Interviewer: The target is a STAS domain-containing protein from Nitrospirota: MMTEPSGTNTPQAQAENPRHLAPIGDLSIFEAGEFKEALVKLMANEGLVSLDLSNVDRVDTAAIQLMLAARKQARMLVMGIPEDLQDKLKQLGFTGQLSE

The starting binder is a nanobody, numbered sequentially along its chain: QLQLVESGGGLVQAGGSLRLSCTASGSTLSMGWFRQGPGKEREFVAYINLISGKTYYADSVKGRFTISRDNAKNTLYLQMNSLKSEDTAVYYCAAWRGEFSVEGVWGKGTRVTVSS

Backbone model:
Amino acid sequence: MMTEPSGTNTPQAQAENPRHLAPIGDLSIFEAGEFKEALVKLMANEGLVSLDLSNVDRVDTAAIQLMLAARKQARMLVMGIPEDLQDKLKQLGFTGQLSE
Amino acid sequence: QLQLVESGGGLVQAGGSLRLSCTASGSTLSMGWFRQGPGKEREFVAYINLISGKTYYADSVKGRFTISRDNAKNTLYLQMNSLKSEDTAVYYCAAWRGEFSVEGVWGKGTRVTVSS
Repeated sequence: MMTEPSGTNTPQAQAENPRHLAPIGDLSIFEAGEFKEALVKLMANEGLVSLDLSNVDRVDTAAIQLMLAARKQARMLVMGIPEDLQDKLKQLGFTGQLSE
Repeated sequence: QLQLVESGGGLVQAGGSLRLSCTASGSTLSMGWFRQGPGKEREFVAYINLISGKTYYADSVKGRFTISRDNAKNTLYLQMNSLKSEDTAVYYCAAWRGEFSVEGVWGKGTRVTVSS
């Protein structure tokens, strides 16, 4: 019977493929249950994640807070923030906190 | 089942150019190129959202690499100019069919070796 030497198995996380979201249209925590669930999946493992916001229209404050929380927890590339959302982030005092 | 097939990899001298191709068997929402160098984790290279047309590049390739799409051929391209030894990697095409398709679909990769 086998011996599987433990020396060949590394206990590091195997984040093989970067994970990604590209939502379309309005984002609200109440209207976009799929977005909330997808964000949970996006954050489930450590590793590189990306978020493409170039096709979003409206984003409520709750969805913004979820995205900001995710940004703090992971190496997240946020791409394509529309002008309207950039303006809203600025008005709320979050300039640069989603993209940087 | 969506399938992605990369091609165009090979051996090239530093300063040279290569163009990678990725043909998708069906419609996609967004696509990108990632790479994995020897002993390194897979890293982002370039990305295009096929609805908005927006592109994004890793800082290490900005100005040297260009991502583009031929809609008629369902083919994604990566034009790589001014290649450096640091660009040596297996390059992977990735595609996402839906806005919430977190894991994406990935090709088998095409190897690029840049010799000095």

Designer: The structures and binding outcomes here are all computed, so they are plausible guesses rather than measurements.

Interviewer: Binder Glu99 rests against target Pro23 and Ile24 and hydrogen-bonds to the backbone of Ala22 and Ile24. Is E99I favourable or unfavourable?

Designer: Strongly unfavourable, by prediction. No reliable binding pose emerges. A branched, nonpolar side chain may be a poor neighbour for that exposed target backbone.

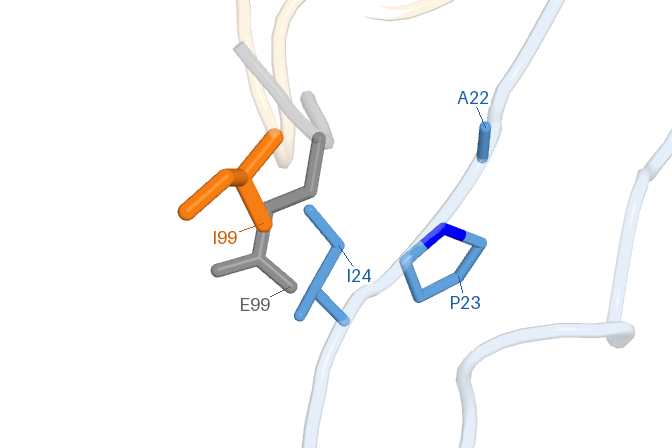
E99I, with the old side chain gray, the new one orange, and target Ala22, Pro23 and Ile24 blue. Each close-up shows one of several predicted models, with close polar atoms joined by dashes; the description keeps to bonds found in a majority of the models.

Interviewer: Would E99Q, at the same spot, bind better or worse than the start?

Designer: About the same is predicted, so the start remains the working design. Gln99 loses the bond to target Ala22 but keeps the other contacts, suggesting the charge is dispensable.

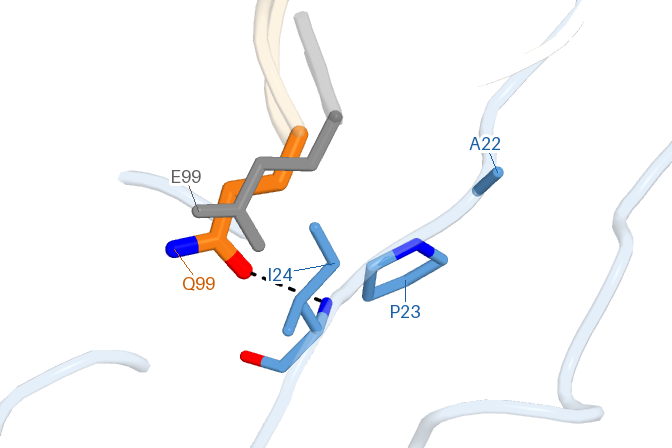
E99Q beside target Ala22, Pro23 and Ile24.

Interviewer: S30L+E99M also replaces binder Ser30, which grazes target His20. Does it improve, impair or maintain binding?

Designer: It likely impairs it severely. The predicted mutant cannot be placed with confidence. Position 99 may need polarity, though Leu30 could share the blame.

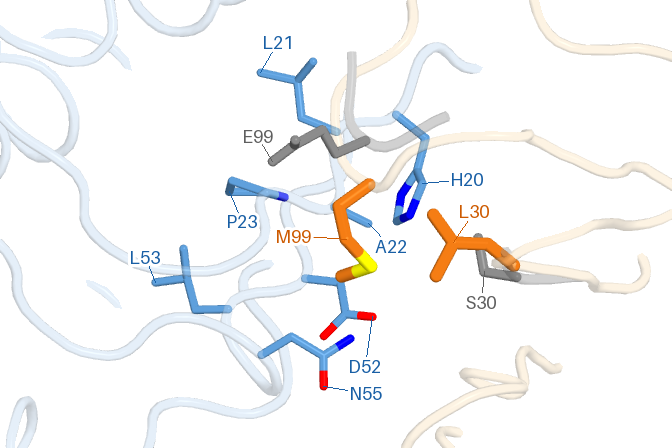
S30L+E99M laid onto the earlier pose, near target His20, Ala22 and Pro23.

Interviewer: Binder Leu50 has no lasting target contact, while Phe100 lies against target Pro23, Glu34, Phe35 and Ala38. Does L50W+F100W make the association less stable?

Designer: Yes, the modelled association is less stable. Trp50 makes no lasting contact either, Trp100 loses target Ala38, and Glu99 loses its bond to target Ala22. The two swaps' effects cannot be separated here.

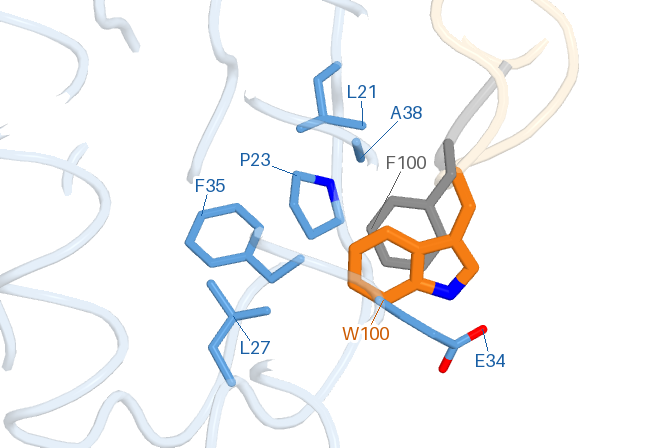
F100W among target Pro23, Glu34, Phe35 and Ala38.

Interviewer: Binder Asn49 hydrogen-bonds to target Asp52 and Asn55. Would you expect N49Y to loosen the hold?

Designer: Yes, I expect it to loosen greatly. No convincing complex forms, perhaps because the ring crowds a small polar site.

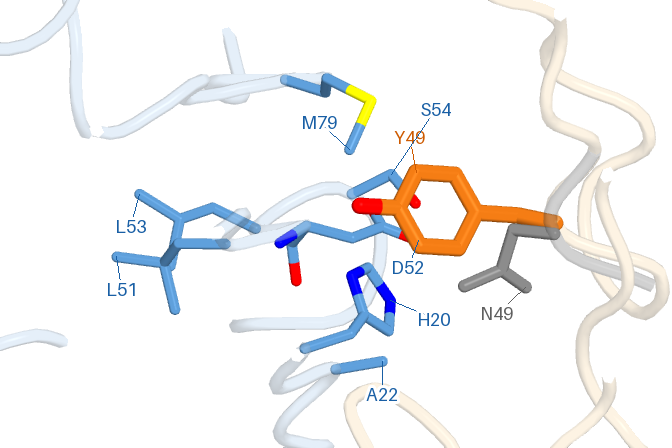
N49Y laid onto the earlier pose, near target His20, Asp52 and Ser54.

Interviewer: Back at the binder residues around target Pro23, does E99Q+F100W reduce the hold?

Designer: No, the predicted hold is firmer, and this becomes the working design. Trp100 gives up target Ala38 but reaches Leu27 and Glu31 and hydrogen-bonds to Glu34. Since E99Q alone looks neutral, the larger ring probably supplies the gain, at least alongside Gln99.

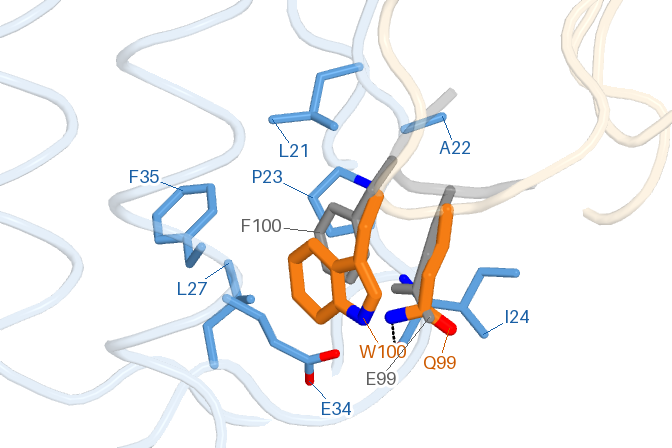
E99Q+F100W with target Pro23, Ile24, Leu27, Glu34 and Phe35.

Interviewer: Binder Tyr47 hydrogen-bonds to target His20 and Asp52 and touches Met79. Binder Ser52 bonds to target Ser54. Is Y47K+S52R favourable?

Designer: It is predicted to be unfavourable. Lys47 and Arg52 form salt bridges with target Asp52 and Asp57 respectively, but these may not repay the lost aromatic packing and serine hydrogen bond.

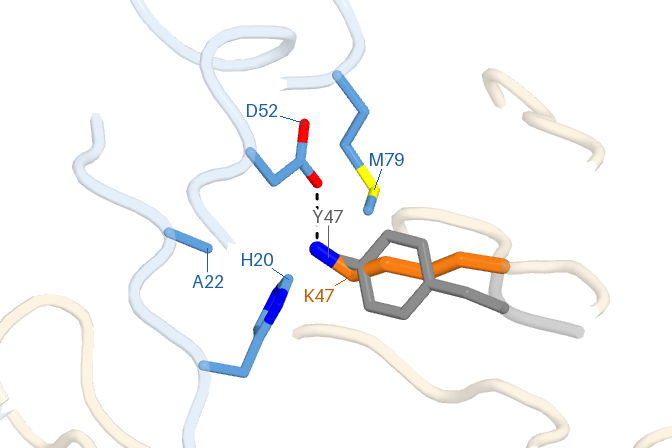
Y47K beside target His20, Asp52 and Met79.

Interviewer: Binder Ile51 touches target Ile24 and Asn55, and binder Trp96 touches target His20. If I ordered I51L+W96F, would it bind better or worse?

Designer: Neither; computed binding is about the same, and the swaps are not kept. Both new residues preserve those contacts, as similar side chains often do.

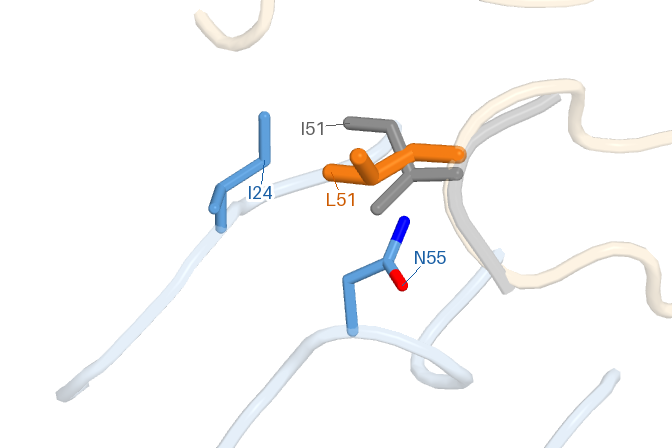
I51L beside target Ile24 and Asn55.

Interviewer: Binder Lys54 only brushes target Ser54. What is your estimate for K54Y?

Designer: I expect it to improve binding, and it joins the working design. Tyr54 lies across target Ser54, Met79 and Gly80 and hydrogen-bonds to the Gly80 backbone. The ring seems to cover surface that lysine leaves unused.

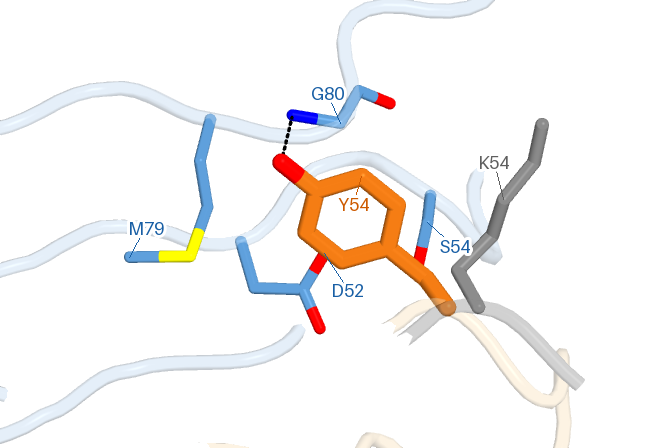
K54Y with target Ser54, Met79 and Gly80.

Interviewer: Binder Asn49 hydrogen-bonds to target Asp52, while binder Ser52 bonds to target Ser54 and touches Asn55. Does N49S+S52D make the association less stable?

Designer: Yes, far less stable in the prediction, with no dependable pose. Serine may be too short to reach target Asp52, and the binder's new aspartate may be repelled by that same acidic residue.

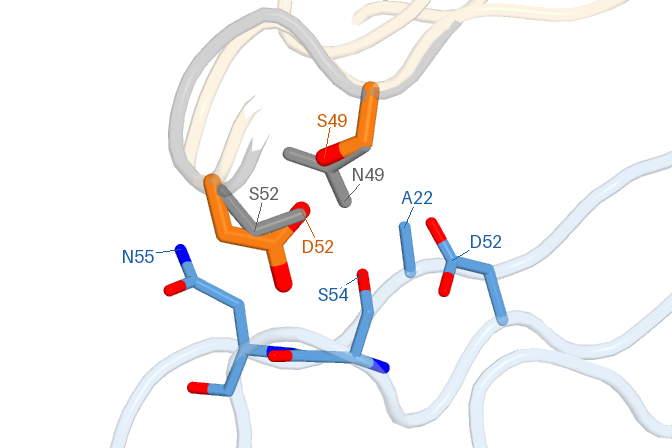
N49S+S52D laid onto the earlier pose, near target Asp52, Ser54 and Asn55.

Interviewer: Y54H+G104I replaces binder Tyr54, over target Met79 and Gly80, and binder Gly104, whose backbone bonds to that of target Pro18. Would it loosen the hold?

Designer: Yes, the modelled hold loosens sharply. His54 loses target Gly80. Ile104 touches target Pro18 without the bond, and binder Val102 loses its backbone bond to target His20. Reduced coverage or that disturbed pairing with His20 could be responsible.

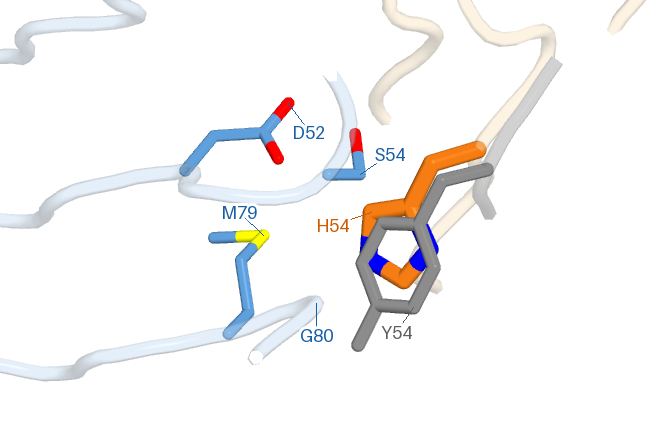
Y54H with target Ser54, Met79 and Gly80.

Interviewer: Y54F+Y56V changes the same tyrosine and binder Tyr56, which leans on target Leu77 and Met79. Does it reduce the hold?

Designer: No, the predicted hold is about the same, and neither swap is kept. Phe54 covers the same patch without the hydrogen bond and adds target Asp52, while Val56 scarcely reaches target Met79. Coverage at position 54 may matter more than the hydroxyl.

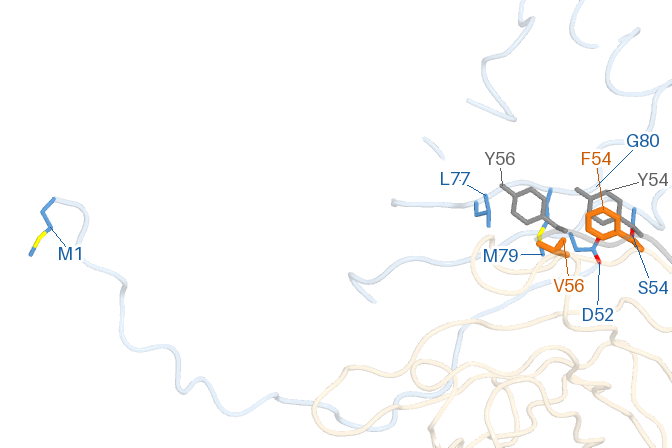
Y54F+Y56V with target Ser54, Leu77, Met79 and Gly80.

Interviewer: Is Y54M alone, on that same patch, favourable or unfavourable?

Designer: Neither; the prediction looks neutral, so tyrosine stays. Met54 spreads over target Asp52, Ser54, Met79 and Gly80. Apparently a long nonpolar side chain can stand in for the ring.

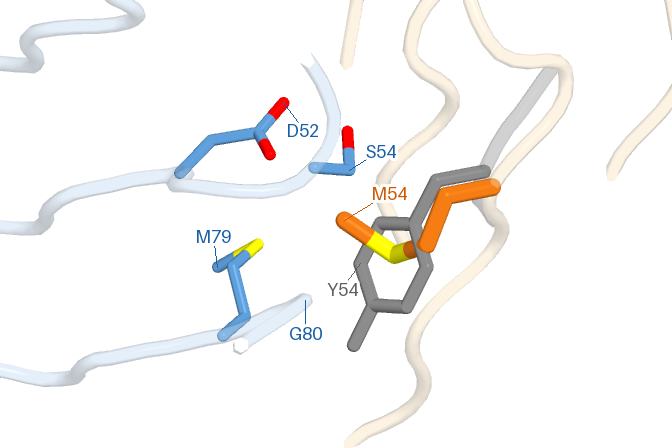
Y54M with target Asp52, Ser54, Met79 and Gly80.

Interviewer: Binder Val102 pairs its backbone with target His20 and sits among target Leu21, Ala38, Lys41 and Leu42. Would Y54R+V102A bind better or worse than the working design?

Designer: Far worse, by prediction, and the pose shifts. Arg54 touches only target Ser54. Ala102 keeps its backbone bond but loses target Ala38 and Lys41. Lost packing at either site could explain the drop.

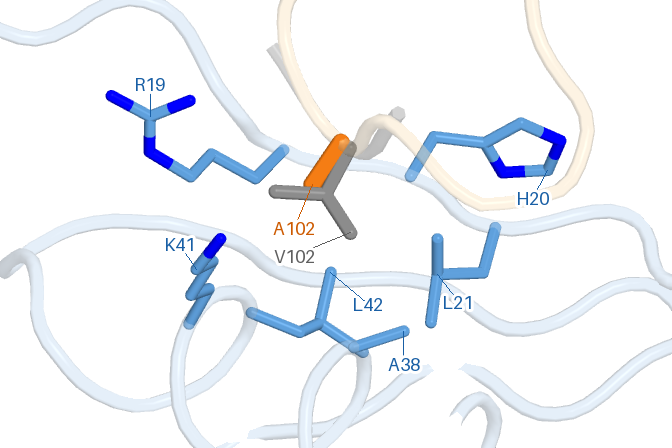
V102A among target His20, Leu21, Ala38, Lys41 and Leu42.

Interviewer: Binder Ser52 bonds to target Ser54, and binder Ala94 just skims target Pro18. Does S52I+A94L improve, impair or maintain binding?

Designer: I expect it to impair binding. Leu94 settles against target Pro18, but binder Trp96 loses its contacts there, and Ile52 cannot make serine's hydrogen bond. Either change might carry the cost.

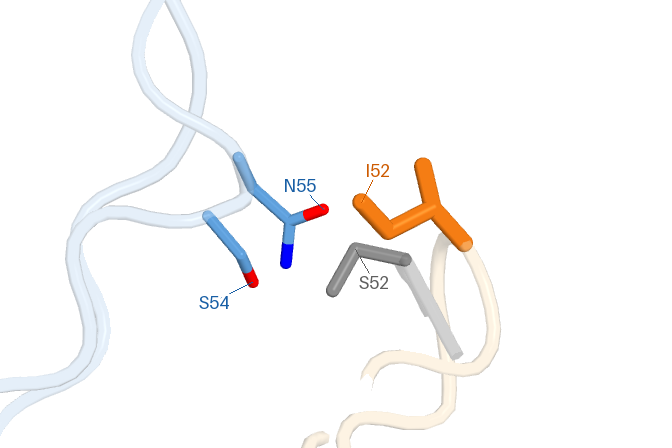
S52I beside target Ser54 and Asn55.

Interviewer: Binder Leu29 touches target Ile24, and binder Gly104 has its backbone bond to target Pro18. Does L29V+G104P make the association less stable?

Designer: No, the computed association is more stable, and both swaps enter the working design. Val29 still touches target Ile24. Pro104 trades the bond for packing against target Pro18, which binder Phe34 now touches too. Proline may stiffen the loop in a useful shape, and here, unlike in the Ile104 mutant, Val102 stays paired with target His20. Neither swap can be credited alone.

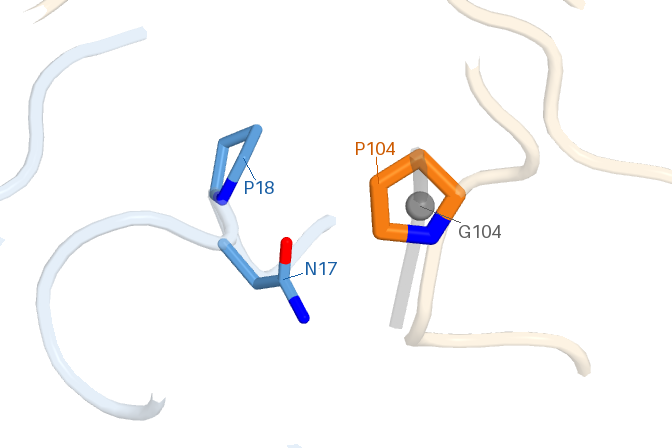
G104P beside target Asn17 and Pro18.

Interviewer: Binder Tyr47 bonds to target His20 and Asp52, while binder Val102 pairs with His20 and rests on target Lys41 and Leu42. Would you expect Y47D+V102I to loosen the hold?

Designer: Yes, I expect it to loosen drastically, as no credible pose appears. Asp47 removes the ring and puts a negative charge near target Asp52, which seems a likely cause, though Ile102 might also crowd its site.

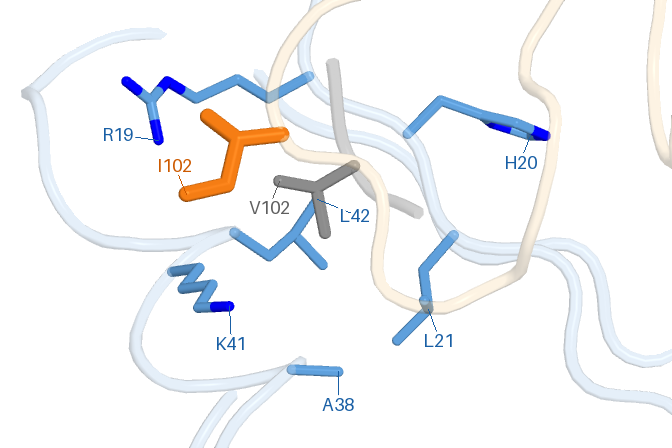
V102I laid onto the earlier pose, near target His20, Leu21, Lys41 and Leu42.

Interviewer: Which design comes out best overall?

Designer: The one carrying L29V+K54Y+E99Q+F100W+G104P. It is predicted to bind far better than the start, with a confidently modelled interface. Its sequence is: QLQLVESGGGLVQAGGSLRLSCTASGSTVSMGWFRQGPGKEREFVAYINLISGYTYYADSVKGRFTISRDNAKNTLYLQMNSLKSEDTAVYYCAAWRGQWSVEPVWGKGTRVTVSS

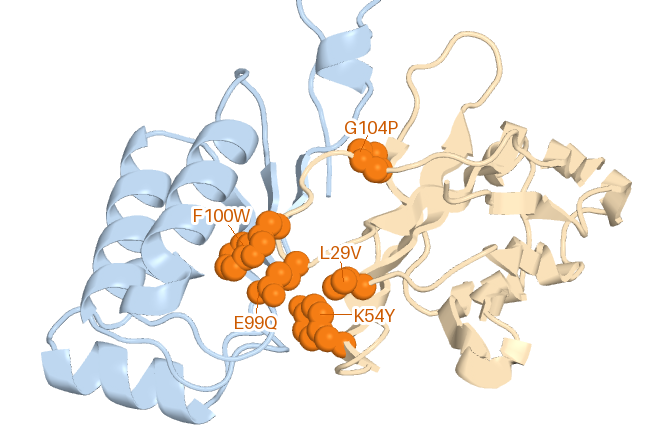
The whole final complex, with the target pale blue, the binder pale orange and the side chains that differ from the start as orange spheres.

Interviewer: So what does this target want from a binder?

Designer: Around target His20, Asp52 and Ser54, the predictions favour uncharged hydrogen-bonding partners: binder Tyr47, Asn49 and Ser52. Beside them, binder position 54 suits a large aromatic or nonpolar side chain that covers target Met79 and Gly80.

In the long binder loop, they favour polar Gln99 against target Ile24, together with Trp100 reaching target Leu27, Glu34 and Phe35. Val102 should keep its backbone paired with target His20 and its side chain against target Lys41 and Leu42. Pro104 on target Pro18 is favoured in company with Val29.

They argue against nonpolar residues at binder position 99 and bulk at 49. With less certainty, because those swaps come in pairs, they also discourage charges at 47 and 52, especially acidic ones near target Asp52, losing the hydrogen bond at 52, and shrinking Val102.